The binding site on this bacterial four helix bundle protein poses a problem of mixed chemistry. Its helices expose hydrophobic side chains and small alanines beside a histidine and several charged residues, so a binder must cover nonpolar surface while leaving polar groups with partners or access to water.

Target sequence: MDMVVQIYQLSTAFPNSEIYRLTSQITRAASSVPANIAEGHARGTTKIDFAHFLAIAKGSLMETETFLMLAVRLNNLTPEQANPTLSLITEISKMLTSLRYRILNN

The binder is a nanobody (VHH) with this starting sequence: QVQLQESGGGLVQPGGSLRLSCAASGSLSDIIGMGWYRQTPGNQRELVATIYLGVLPKYADSLKGRFTISRENAENTVYLQMNSLKPEDTAIYYCKYSELTESADIYYYWGQGTQVTVSS

Residues are numbered sequentially along each chain, not by an antibody scheme. All structures and binding outcomes here are computer predictions, not measurements. Each candidate makes one mutation in the parent sequence, meaning the best design so far.

## Candidate 1: Leu53

What does p.Leu53Ile do in the binder's CDR2?

Predicted affinity falls sharply, and the mutation is dropped. Leu53 rests against the target's Met95 and Leu96, whereas the isoleucine variant cannot be placed reliably on the target. Branching closer to the backbone may spoil the fit, although there are no dependable new contacts to confirm this.

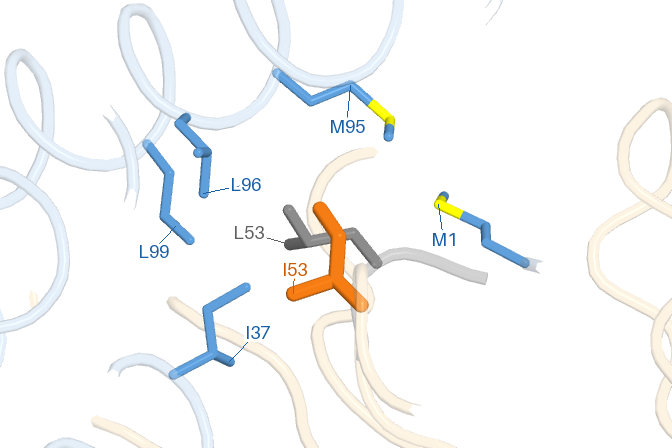
The p.Leu53Ile site, with the old side chain gray, the new one orange, and target residues including Met95 and Leu96 blue. The close-ups each come from a single predicted structure, whose polar contacts are dashed; only those that persist from model to model count as bonds in the text.

## Candidate 2: Val55

How does the slightly longer side chain of p.Val55Ile fare in CDR2?

This candidate is predicted to bind better and becomes the parent sequence. Val55 touches the target's Ile92, and Ile55 keeps that contact while also reaching target Leu88. The added carbon probably buries more of this hydrophobic helix face.

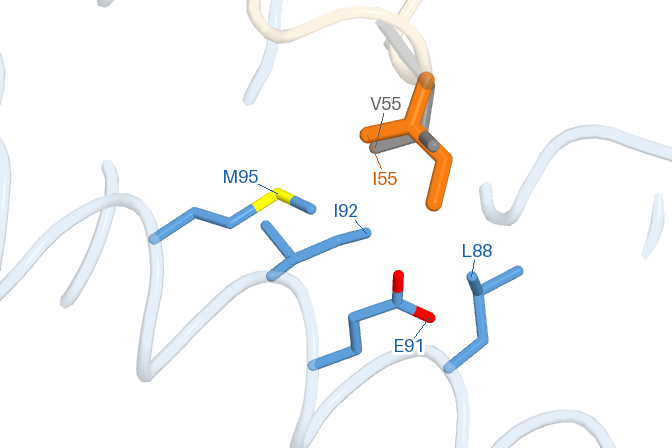
The p.Val55Ile site beside target Leu88, Glu91, Ile92 and Met95.

## Candidate 3: Tyr52

What follows when p.Tyr52Arg puts a positive charge in CDR2?

The nanobody is predicted to bind far more weakly, so Tyr52 stays. Its ring lies against the target's Ile37, Ala38 and His41, while arginine yields no trustworthy bound arrangement. A flexible, charged side chain is probably a poor substitute on this largely nonpolar patch.

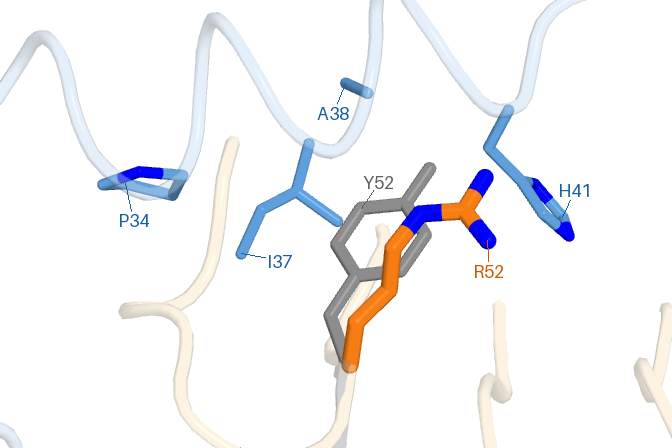
The p.Tyr52Arg variant laid onto the parent's pose, with target Pro34, Ile37, Ala38 and His41.

## Candidate 4: Ala104

Does adding a hydroxyl to CDR3 through p.Ala104Ser matter?

Predicted affinity is essentially unchanged, and the parent sequence keeps alanine. Both residues touch target Asn106 and form a hydrogen bond from their backbone to target Lys47. Serine adds another to the backbone of target Arg102, but this may only repay the cost of taking those polar groups away from water.

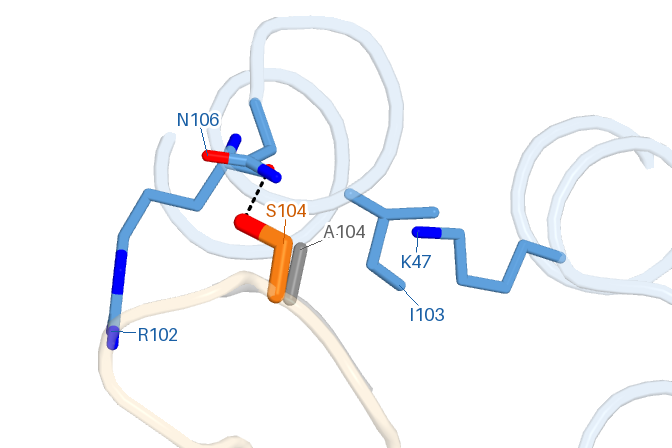
The p.Ala104Ser site with target Lys47, Arg102, Ile103 and Asn106.

## Candidate 5: Lys58

What comes of p.Lys58Tyr, which trades a CDR2 charge for a ring?

Predicted affinity rises, and Tyr58 is carried forward. Lysine meets the target's Pro34 and Ala35, and tyrosine covers both plus Ala38. These small residues offer a shallow nonpolar surface that plausibly suits a flat ring.

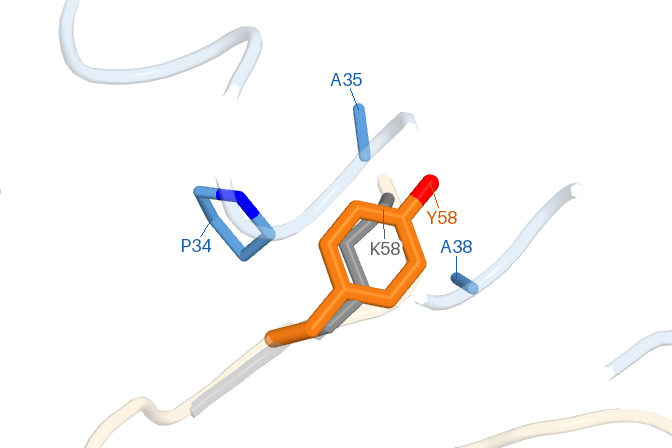
The p.Lys58Tyr site beside target Pro34, Ala35 and Ala38.

## Candidate 6: Tyr108

How does the nanobody respond when p.Tyr108Ser removes a ring from CDR3?

It is predicted to bind more tightly, so Ser108 joins the parent sequence. Tyr108 leans on target His41, whereas serine has no lasting contact with the target. Meanwhile, the binder's Ile32 gains contact with that histidine. Removing the ring may let its neighbours settle, though the contacts alone do not establish the cause.

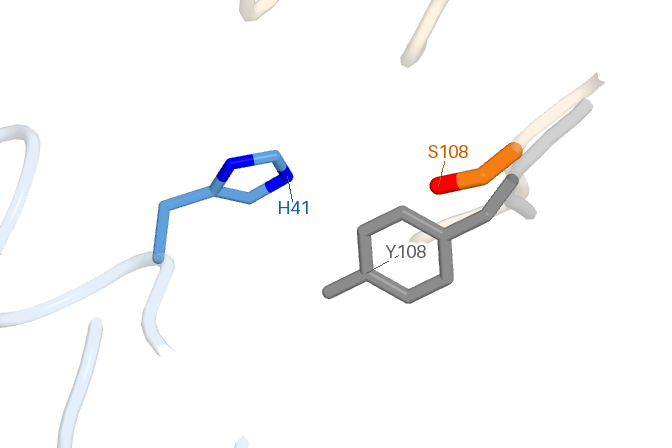
The p.Tyr108Ser site with target His41.

## Candidate 7: Glu102

What is the effect of shortening an acidic CDR3 side chain with p.Glu102Asp?

Modelled binding stays about level, and glutamate is retained. The binder's Glu102 only grazes the target's Arg102 and Asn106, and aspartate just brushes the arginine. With the charge preserved and so little contact at stake, length seems unimportant.

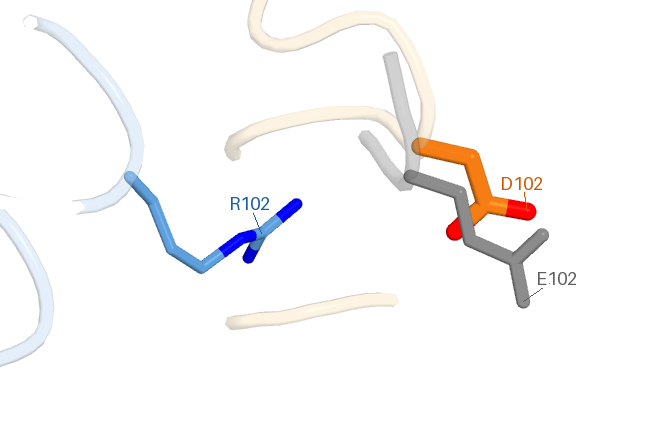
The binder's p.Glu102Asp site near target Arg102.

## Candidate 8: Tyr52

With Tyr58 and Ser108 now in the binder, how does p.Tyr52Arg fare?

Once again predicted affinity falls steeply, and the mutation is discarded. Tyrosine's packing against target Ile37, Ala38 and His41 gives way to a complex too uncertain to interpret. The same result in two backgrounds suggests that the difficulty lies with arginine at this position.

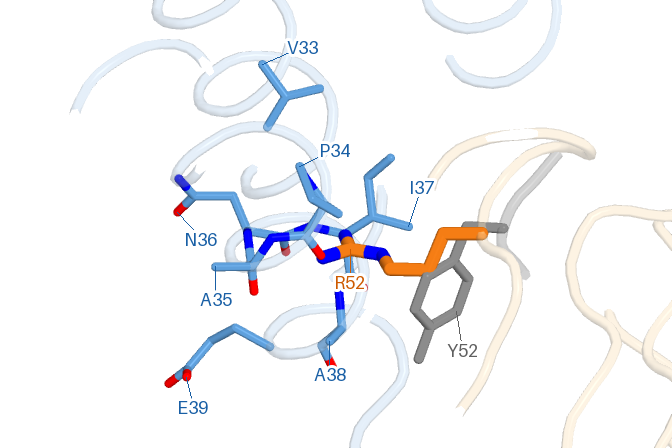
The p.Tyr52Arg variant laid onto the parent's pose, with target residues Val33 through Glu39.

## Candidate 9: Pro57

What happens when p.Pro57Tyr replaces the proline in CDR2?

The candidate is predicted to bind about as well as its parent, which keeps Pro57. Either residue touches target Asp2. Elsewhere, the binder's Asp30, Ile55 and Leu56 gain packing against target Arg102, Glu91 and Val33, respectively. However, binder Ile32 leaves target His41, binder Leu53 leaves target Leu96, and binder Thr101 loses its backbone hydrogen bond to target Arg102. These shifts may roughly cancel.

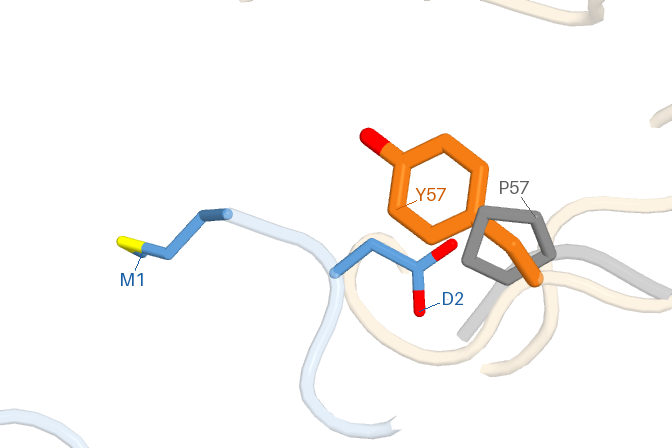
The p.Pro57Tyr site beside target Met1 and Asp2.

## Candidate 10: Tyr52

How does an aliphatic side chain compare with the CDR2 ring in p.Tyr52Ile?

This version is predicted to bind worse and is set aside. Isoleucine keeps target Ile37 and Ala38 and adds Pro34, but no longer reaches His41. Hydrogen bonds from binder Ser98 to target His41 and from binder Ala104 to target Lys47 also disappear. Binder Ile55 exchanges target Leu88 for Met95, and binder Ile106 picks up the histidine, apparently without making up the loss.

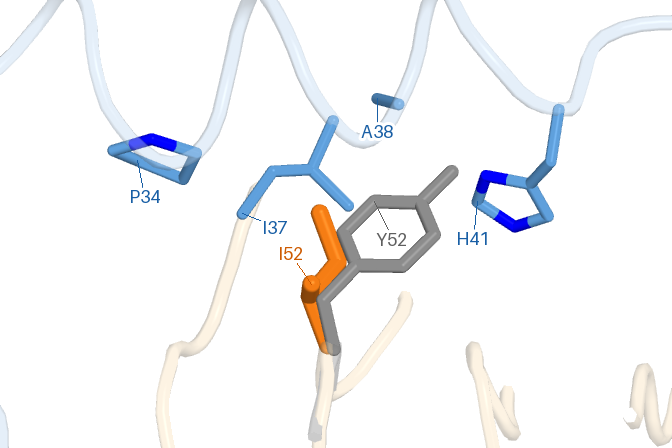
The p.Tyr52Ile site with target Pro34, Ile37, Ala38 and His41.

## Candidate 11: Tyr58

Where does p.Tyr58Arg, in CDR2, take predicted affinity?

It falls a long way, so Tyr58 remains. Arginine still touches target Ala35 and Ala38 but loses Pro34, while binder Leu53 gains target Ile37. Uncovering the proline and bringing a charge onto nonpolar surface probably both contribute.

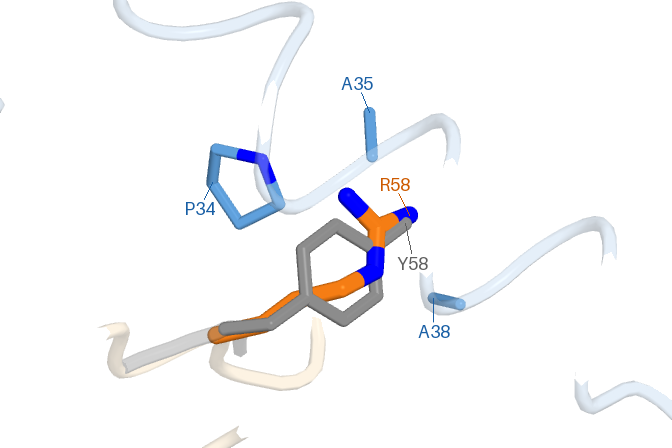
The p.Tyr58Arg site beside target Pro34, Ala35 and Ala38.

## Candidate 12: Leu100

Does moving a side-chain branch in CDR3 with p.Leu100Ile make a difference?

There is little change in predicted binding, and leucine is kept. Leu100 contacts the target's Leu99, Arg102 and Ile103, while isoleucine misses Ile103. The salt bridge between binder Asp105 and target Lys47 is lost too. The contacts do not explain why these losses cost so little.

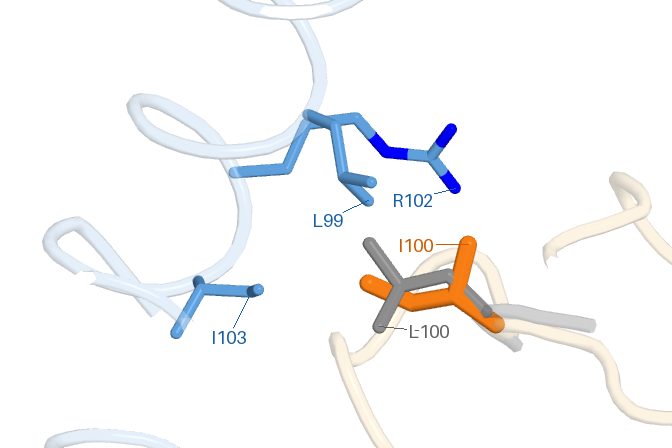
The p.Leu100Ile site with target Leu99, Arg102 and Ile103.

## Candidate 13: Tyr58

What does a small nonpolar residue do in CDR2, as in p.Tyr58Val?

The candidate is predicted to bind more weakly and is not adopted. Valine holds target Pro34 and Ala38 but gives up Ala35, although binder Tyr52 gains a hydrogen bond to target His41. Like lysine and arginine, valine covers only part of the patch, which suggests that tyrosine's breadth matters.

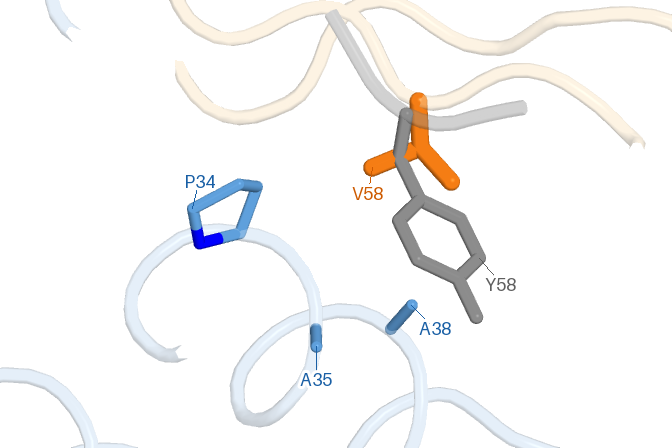
The p.Tyr58Val site beside target Pro34, Ala35 and Ala38.

## Candidate 14: Ser103

What results when p.Ser103Ala takes a hydroxyl out of CDR3?

Predicted affinity holds roughly steady, leaving the parent sequence as it is. Ser103 makes a backbone hydrogen bond to target Asn106, whereas alanine only skims target Lys47 and Asn106. That bond, at the very end of the target chain, appears to contribute little.

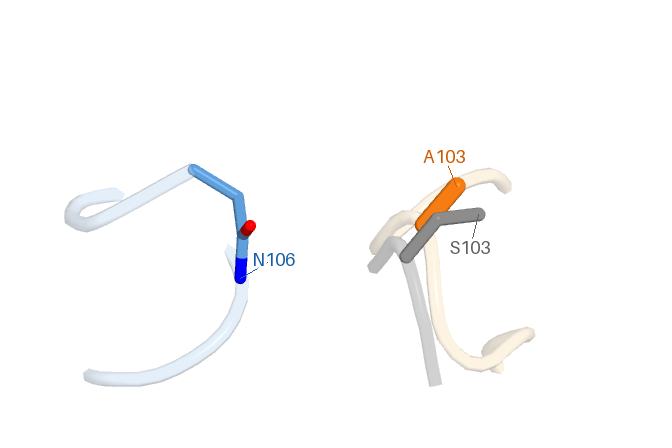
The p.Ser103Ala site near target Asn106.

## Candidate 15: Leu100

How does an aromatic ring in CDR3 fare with p.Leu100Tyr?

Weaker binding is predicted, so Leu100 stays. Tyrosine meets the same target residues, Leu99, Arg102 and Ile103, but binder Ile106 loses contact with target Lys47. Since isoleucine is tolerated here, the bulkier ring may be nudging the loop out of position.

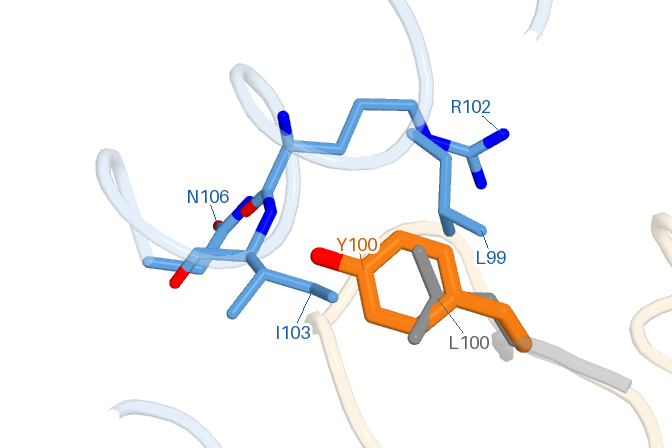
The p.Leu100Tyr site with target Leu99, Arg102, Ile103 and Asn106.

## Candidate 16: Tyr52

What does enlarging the CDR2 ring through p.Tyr52Trp do?

The nanobody is predicted to bind worse, and tyrosine is retained. Tryptophan preserves the contacts with target Ile37, Ala38 and His41. However, binder Ile32 leaves that histidine, and binder Thr101 and Ala104 lose their backbone hydrogen bonds to target Arg102 and Lys47. Binder Leu56 and Ser98 gain packing against target Val33 and His41, respectively, but on balance the larger ring seems to unsettle the neighbouring loops.

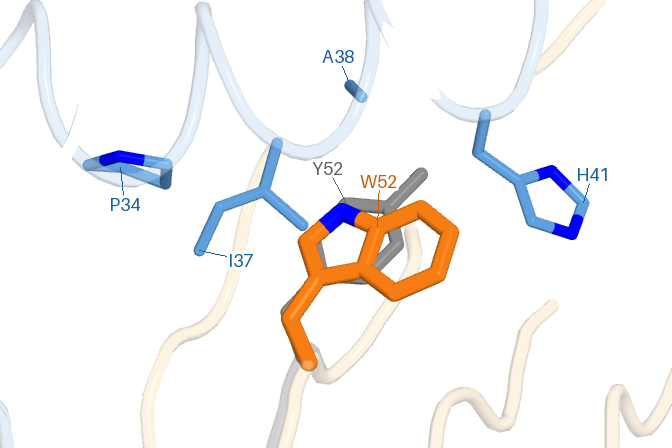
The p.Tyr52Trp site with target Pro34, Ile37, Ala38 and His41.

## What this target wants

The best design combines p.Val55Ile, p.Lys58Tyr and p.Tyr108Ser, and is predicted to bind far better than the starting nanobody.

Its sequence is: QVQLQESGGGLVQPGGSLRLSCAASGSLSDIIGMGWYRQTPGNQRELVATIYLGILPYYADSLKGRFTISRENAENTVYLQMNSLKPEDTAIYYCKYSELTESADIYSYWGQGTQVTVSS

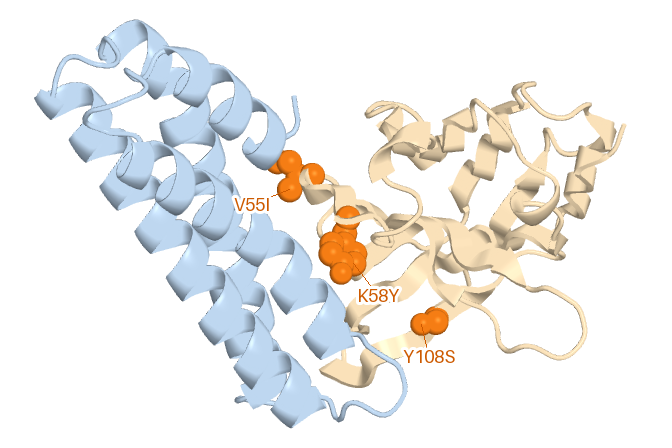
The whole final complex, with the target pale blue, the binder pale orange and the mutated side chains as orange spheres.

The predictions favor a CDR2 that matches the target's nonpolar surface closely in shape. Binder position 52 does best with tyrosine against target Ile37, Ala38 and His41, and position 58 with tyrosine across target Pro34, Ala35 and Ala38. Leucine suits position 53, against target Met95 and Leu96, while isoleucine at 55 spans target Leu88 and Ile92.

In CDR3, they favor a medium aliphatic residue at 100 and serine over tyrosine at 108. Binder Asp30 and Asp105 form salt bridges with target Arg102 and Lys47, and binder Ile32 and Ile106 cover target Phe50, though no candidate mutates these positions. The substitutions tried at binder positions 57, 102, 103 and 104 make little predicted difference.

The binder changes to avoid, according to the predictions, are above all arginine at 52 or 58 and isoleucine at 53, followed by isoleucine or tryptophan at 52, valine at 58 and tyrosine at 100.